Biochemist: The target is a SnoaL-like domain protein from Gimesia aquarii, and the site mixes aromatic side chains with charged groups and exposed loop backbone. How does a minibinder cover the greasy parts while satisfying the polar ones?

The target sequence is: MTNRDLTLCFIERFCAGDVEGLVSILAENLQFRGPFHQFESREGYLTCLRHDPPVPSQFQVVSITESEDQVAVFFEYQKSNESVLIAQLFKCFDNQITEILLVFDGRGFVPD

The starting binder is: QAREFTDEELRARAERLIDYYLDLAAAGEKVAPNGISLDLASLSDEAADQLIDLVVYHMYLSLSNPKQARQLREIAREVIRERQ

The predicted pose of the binder on its target:
Amino acid sequence: MTNRDLTLCFIERFCAGDVEGLVSILAENLQFRGPFHQFESREGYLTCLRHDPPVPSQFQVVSITESEDQVAVFFEYQKSNESVLIAQLFKCFDNQITEILLVFDGRGFVPD
Amino acid sequence: QAREFTDEELRARAERLIDYYLDLAAAGEKVAPNGISLDLASLSDEAADQLIDLVVYHMYLSLSNPKQARQLREIAREVIRERQ
């Protein structure tokens, strides 16, 4: 599986709400960093995700760029009446994702 | 497709997430990237607001619109009050 295919598999399973389907494609020592959470393991990331699993949603890839062990993906995540542009930078090794940087604009739900 | 949650669904999620973060805080774990510690014995209005913010941010991608985020905040505040 190419690094590109691996990252698309992650996004597809995430957007399908298939949290358990992520286990096999994430490294045990996953390093995750996003706007509000940081994890240093697959277990930490998936445990957190299980507390509010993604609702099945459509997505559309805007851009995907691969260089060396990294894949950068920009995609639209489809909510009910609008989409959210999400950027993720993945690092891959040995057919698993080892690192995820997540970026999106969370200001739409900030109180005050 | 993302959908609107019912009030019952929002409350159930608020309860699970609040208990999750309170359990992390009681265990001495950091509950957010900025290292916020929640004091369960003296949960101030500021700490309660921070916990509510964590819940809404946790569900950011699941919530279908800002109206549901506001509903979730109101429900989360009630849930926290019940645990005080």
């Amino acid at each position: 599986m190419t690094n590109r295919d691996l990252t698309l598999c992650f996004i597809e399973r995430f957007c399908a709400g298939d949290v358990e389907g992520l286990v096999s494609i994430l490294a045990e020592n996953l390093q995750f960093r996003g706007p509000f959470h940081q994890f240093e393991s697959r277990e930490g990331y998936l445990t957190c995700l299980r507390h509010d699993p993604p609702v099945p949603s459509q997505f559309q890839v805007v851009s995907i760029t691969e260089s060396e062990d990294q894949v950068a993906v920009f995609f639209e995540y489809q909510k009910s009446n609008e989409s959210v542009l999400i950027a993720q930078l993945f690092k891959c090794f040995d057919n698993q994702i080892t690192e995820i940087l997540l970026v999106f604009d969370g200001r739409g739900f900030v109180p005050d | 497709q993302a959908r609107e949650f019912t009030d019952e669904e929002l409350r159930a999620r608020a309860e699970r997430l609040i208990d999750y973060y309170l359990d992390l805080a009681a265990a001495g774990e950091k509950v957010a990237p900025n290292g916020i510690s929640l004091d369960l014995a003296s949960l101030s209005d500021e700490a309660a607001d921070q916990l509510i913010d964590l819940v809404v941010y946790h569900m950011y991608l699941s919530l279908s619109n800002p109206k549901q985020a506001r509903q979730l905040r109101e429900i989360a505040r009630e849930v926290i009050r019940e645990r005080q």

Structural biologist: We can compare each round of binder substitutions with the reference, the best design so far. All structures and binding effects here come from calculation, not experiment.

Biochemist: Take M59F, in the binder's second helix. The methionine only grazes target D52.

Structural biologist: Predicted binding is weaker, with no reliable pose. So light a contact explains little, though a rigid ring may fit poorly where a flexible chain does.

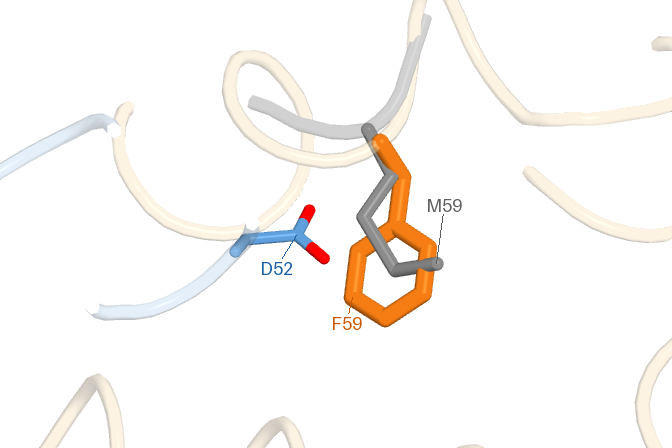
M59F beside target D52, with the old side chain gray, the new one orange and target residues blue. The close-ups each come from a single predicted structure, whose polar contacts are dashed; the text counts only contacts that most of the models share.

Biochemist: What about Y57F in the same helix, where tyrosine rests on target F36?

Structural biologist: Predicted binding is essentially unchanged, so the reference stays. Phenylalanine keeps target F36 and reaches F109, which binder L63 lets go. The hydroxyl seems dispensable.

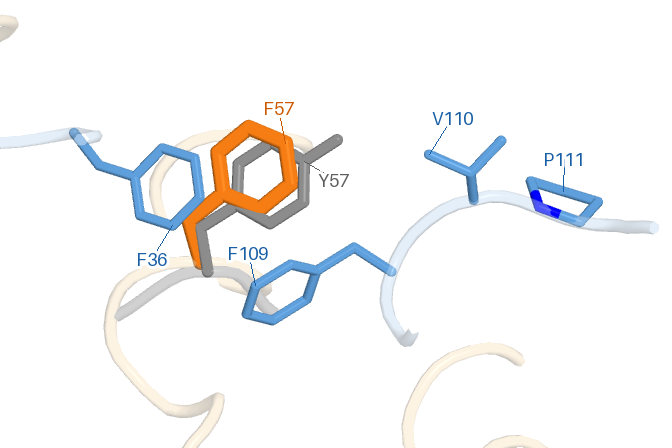
Y57F with target F36, F109, V110 and P111.

Biochemist: Y20L replaces a first-helix ring lying against target C48 and H51.

Structural biologist: That is computed to be unfavorable, and the placement becomes uncertain. Leucine probably cannot match the ring's broad face against this target helix.

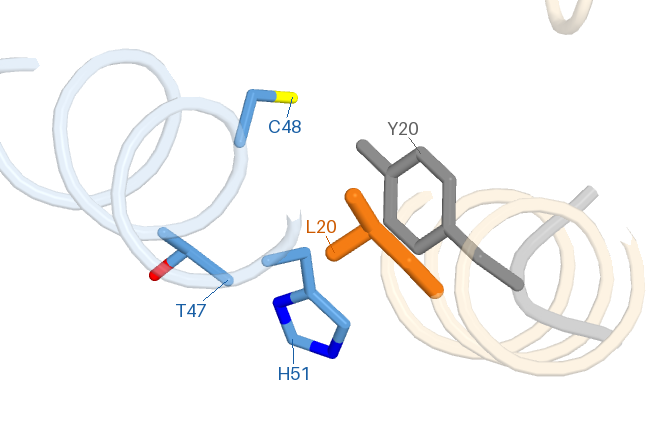
Y20L with target T47, C48 and H51.

Biochemist: And Y20W/Y60D? Besides that same ring, it changes Y60, which contacts target V84, F104, G106 and F109 and hydrogen-bonds to K79 and the D105 backbone.

Structural biologist: Predicted binding weakens, leaving no dependable pose. Aspartate would put charge in a hydrophobic patch, but tryptophan's bulk could also be responsible.

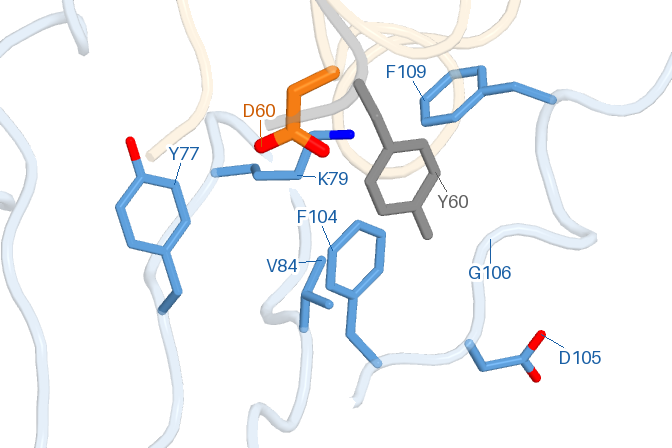
Y60D laid onto the earlier pose, near target K79, F104, D105 and F109.

Biochemist: Y57R/L63E adds two charges. Y57 touches target F36; L63, in the loop after the second helix, touches target F109 and hydrogen-bonds through its backbone to K79.

Structural biologist: The pair is computed to be unfavorable, with no settled pose. Glutamate may be a poor neighbor for target F109, though neither substitution is isolated.

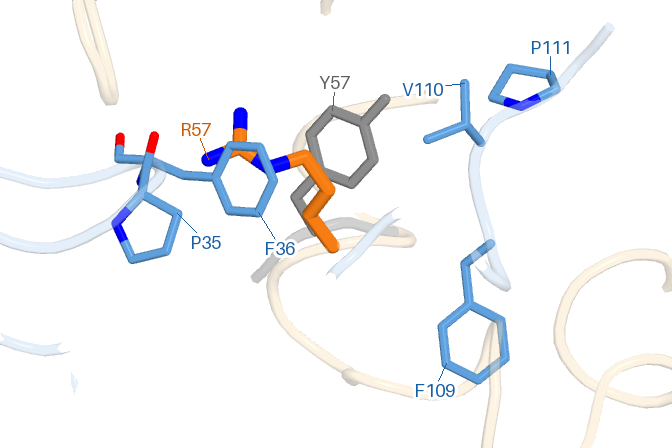
Y57R laid onto the earlier pose, near target P35, F36 and F109.

Biochemist: S62N sits at the end of the second helix, where serine hydrogen-bonds to target D52.

Structural biologist: Predicted binding is stronger, and this becomes the reference. Asparagine keeps that bond, adds hydrogen bonds to the backbone of target P53 and V55, and nestles against P54 and V55. Binder R16 also bonds to the target H51 backbone. The longer amide, both donor and acceptor, likely satisfies loop groups beyond serine's reach.

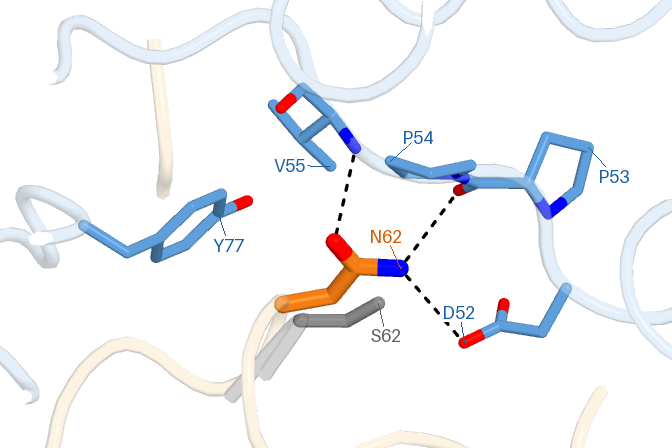
S62N with target D52, P53, P54, V55 and Y77.

Biochemist: Next is A2Q/Y57K. A2, near the binder's N-terminus, brushes target V55 and S80, while Y57 now lies against target F36, H37, F104 and F109.

Structural biologist: Predicted binding is much stronger, and both carry forward. Yet glutamine only skims target S80, and lysine retains just F36. Elsewhere, binder F5 meets target V55, and binder R13 presses on target D52 and bonds to the P53 backbone, while binder R16 and L61 each lose some packing. Better seating along that target loop might contribute, but neither substitution can take the credit alone.

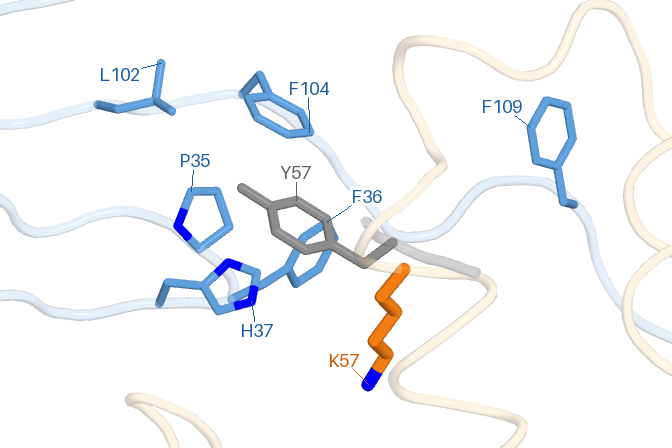
Y57K with target F36, H37, F104 and F109.

Biochemist: How about R13W/S64Q? R13, in the first helix, makes that backbone bond and a salt bridge to target D52. Loop residue S64 hardly touches target S80.

Structural biologist: This is computed to be strongly unfavorable, without a trustworthy pose. Tryptophan cannot form the salt bridge, a plausible cause, although glutamine may contribute.

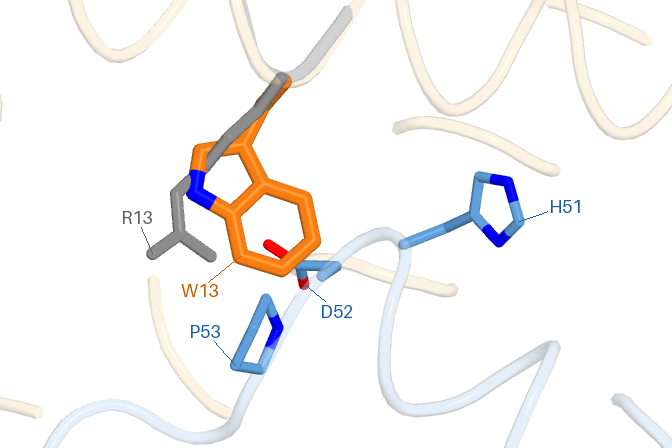
R13W laid onto the earlier pose, near target H51, D52 and P53.

Biochemist: A69R lengthens a third-helix residue that sits against target F109.

Structural biologist: Predicted binding is weaker. Arginine contacts target G108 and bonds to its backbone, and other binder residues take up F109. However, binder Y20, Y21 and P33 lose contacts with target C48, H37 and F36, respectively. The long side chain may shift the binder, costing more than it gains.

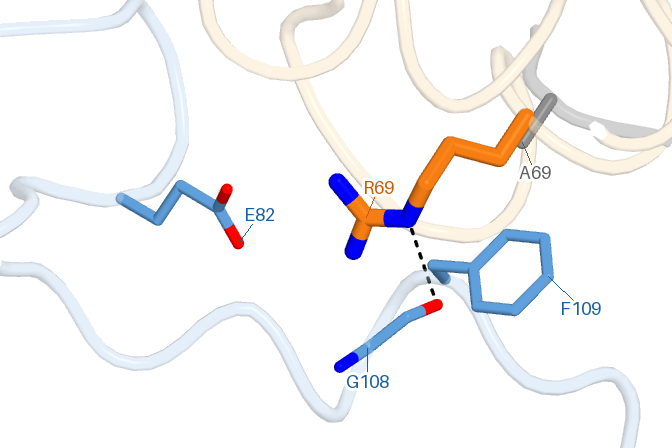
A69R with target E82, G108 and F109.

Biochemist: Consider L17V/L43M/Y60F. First-helix L17 contacts target H51 and D52, and loop residue L43 has no consistent partner. Y60 lies among target F104, G106, G108 and F109, bonding to K79 and the D105 backbone.

Structural biologist: The set is computed to be favorable and becomes the reference. Phenylalanine gives up target D105 and G108, keeps the rest and adds F36. Valine only grazes its neighbors, and methionine makes no lasting contact. Binder E4 gains a hydrogen bond to target N81, while binder R16 loses its bond and P33 its packing. A purely hydrophobic ring may suit this aromatic cluster, but the three effects are inseparable.

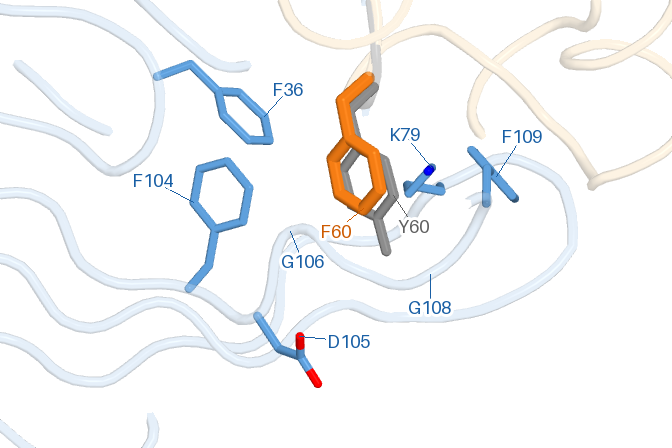
Y60F with target F36, K79, F104, D105 and F109.

Biochemist: L61A shortens a second-helix leucine tucked against target Y77, I86 and F104.

Structural biologist: Weaker binding is predicted. Alanine touches target F14, and its backbone bonds to Y77 and K79, but the leucine's packing is gone. A methyl group probably underfills this hydrophobic pocket.

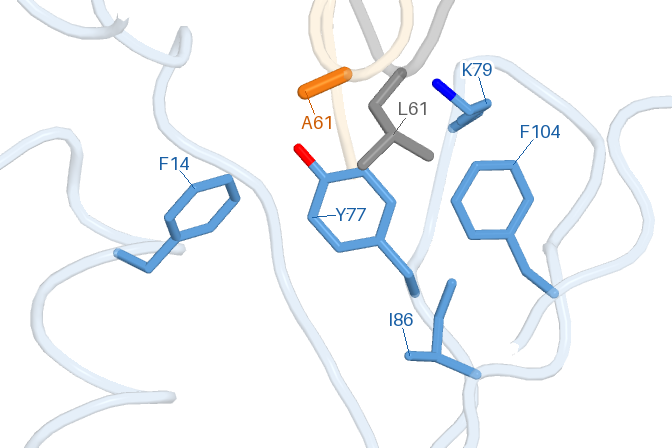
L61A with target F14, Y77, K79, I86 and F104.

Biochemist: What of Y21D/L63P? First-helix Y21 hydrogen-bonds to target H37, and L63 still engages target K79 and F109.

Structural biologist: Predicted binding is far weaker, and no convincing pose emerges. Aspartate may fall short of the histidine, while proline constrains the loop and lacks a backbone NH. Either could be responsible.

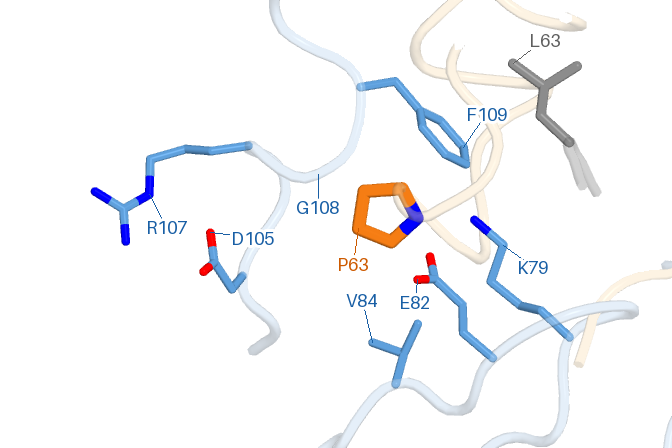
L63P laid onto the earlier pose, near target K79, G108 and F109.

Biochemist: E4M, in the N-terminal loop, replaces the glutamate bonded to target N81.

Structural biologist: The computed effect is about neutral, so glutamate stays. Methionine just brushes target S80, and binder R16 regains its bond to the target H51 backbone. The glutamate's bond appears to add little, or is compensated.

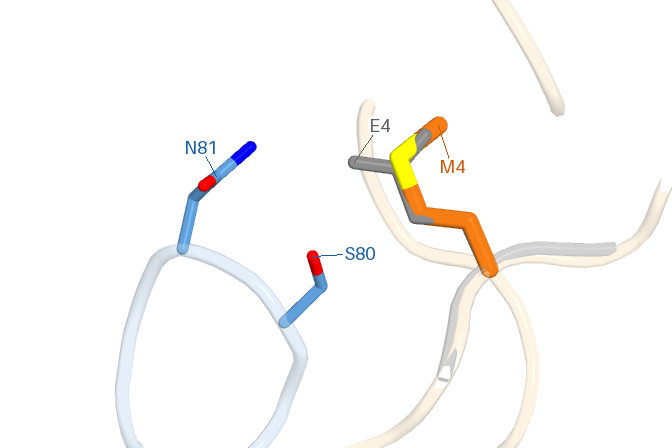
E4M with target S80 and N81.

Biochemist: And L63K by itself, at the leucine bridging target K79 and F109?

Structural biologist: It is computed to be highly unfavorable, with the pose unresolved. Lysine brings positive charge near target K79 and R107, and may cover F109 less well. A need for leucine's hydrophobic bulk would also fit the glutamate and proline variants.

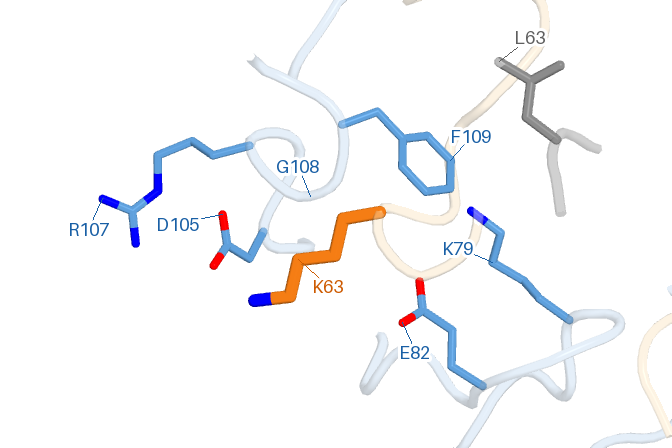
L63K laid onto the earlier pose, near target K79, R107 and F109.

Biochemist: R13K/F60N/L61I alters the salt bridge to target D52, the ring among target F36, F104 and F109, and the leucine against target Y77 and I86.

Structural biologist: Predicted binding is much weaker, with no reliable placement. Asparagine sacrifices the aromatic surface, lysine offers fewer hydrogen-bond donors, and isoleucine branches differently. Their shares cannot be separated.

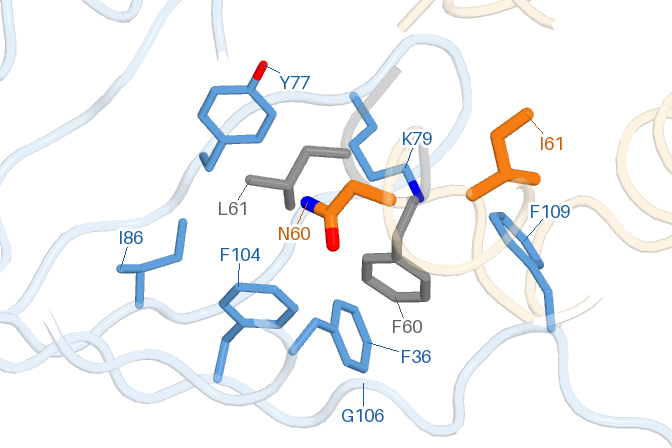
F60N and L61I laid onto the earlier pose, near target F36, Y77, I86, F104 and F109.

Biochemist: L61H/L63A/S64D changes the pocket leucine, the leucine on target F109, and a serine skimming target S80, N81 and F109.

Structural biologist: Together they are computed to be very unfavorable, and the pose is uncertain. Stripping hydrophobic surface from adjacent anchors is a likely reason, though the added charge could matter too.

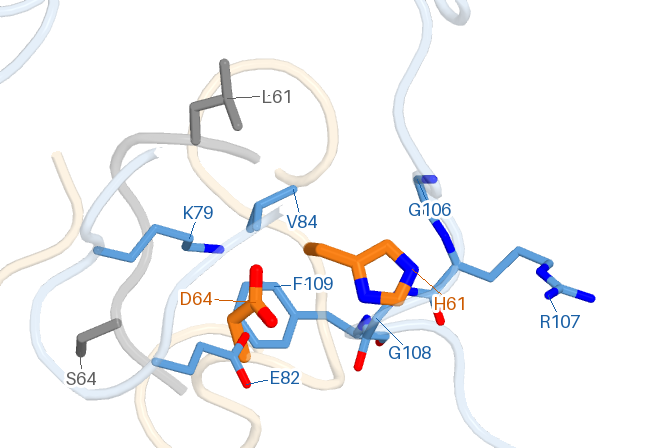
L61H and S64D laid onto the earlier pose, near target K79, E82, V84 and F109.

Biochemist: In K57V/F60N, both original residues touch target F36, and F60 also covers target F104, G106 and F109.

Structural biologist: Far weaker binding is predicted, again without a credible pose. Every variant with a small polar residue at binder position 60 loses ground, suggesting the ring matters, though each carries other substitutions.

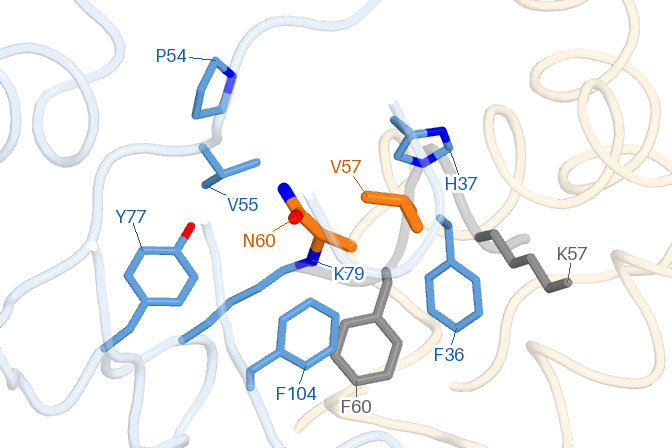
F60N and K57V with target F36, H37, K79 and F104.

Biochemist: R13Y alone replaces the arginine holding target D52 and the P53 backbone.

Structural biologist: Predicted binding is far weaker, with no clear pose. Tyrosine can donate a hydrogen bond but cannot pair charges. Since the lysine variant also fares badly, albeit alongside other substitutions, arginine's reach and geometry may matter as well.

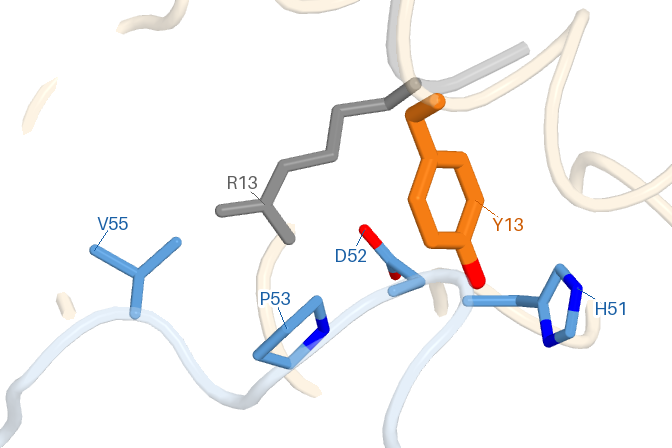
R13Y laid onto the earlier pose, near target H51, D52, P53 and V55.

Biochemist: What about R3P/K57H/F60Y? N-terminal R3 grazes target V55 and P56, K57 touches target F36, and F60 occupies the aromatic cluster.

Structural biologist: The combination is computed to be unfavorable. Proline has no steady contact, histidine keeps target F36, and tyrosine retains the ring's packing while bonding to the backbone of target D105 and G108. Binder R16 gains its bond and E4 loses its own. These contacts do not explain the decline.

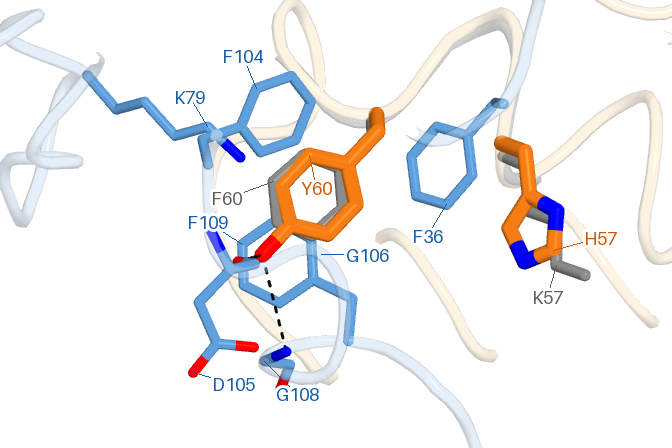
F60Y and K57H with target F36, F104, D105, G108 and F109.

Biochemist: Which design comes out best overall?

Structural biologist: The one carrying A2Q/L17V/L43M/Y57K/Y60F/S62N. Its predicted binding is far stronger than the starting binder's, and its interface is modelled with confidence.

Its sequence is: QQREFTDEELRARAERVIDYYLDLAAAGEKVAPNGISLDLASMSDEAADQLIDLVVKHMFLNLSNPKQARQLREIAREVIRERQ

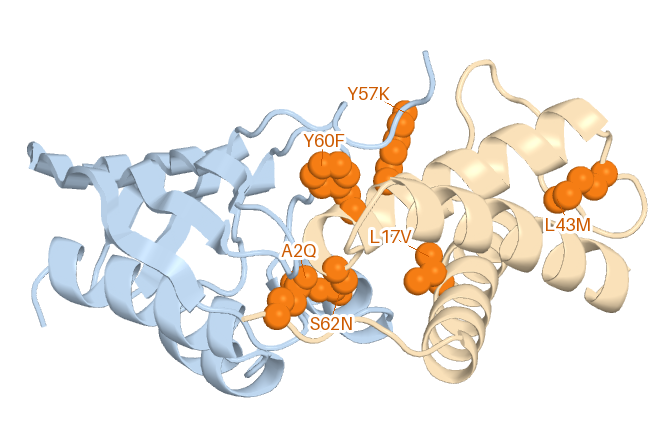
The final complex, with the target pale blue, the binder pale orange and side chains differing from the start as orange spheres.

Biochemist: So what does this target want from a binder?

Structural biologist: The predictions favor a hydrophobic core of binder residues: an aromatic ring at 60 among target F36, F104 and F109, leucine at 61 against target Y77 and I86, and leucine at 63 on target F109. Beside it, they favor arginine at 13 and asparagine at 62, addressing target D52 and the neighboring backbone. Tyrosine at 20 covers target C48 and H51, and tyrosine at 21 reaches H37, though its role is never isolated. Binder Q2 and K57 are supported only as a pair, as V17, M43 and F60 are only as a set.

The predictions disfavor shrinking the hydrophobic anchors or making them polar, replacing the arginine, and putting phenylalanine at 59 or arginine at 69. An extra hydrogen bond is unlikely to pay when it comes at the expense of packing.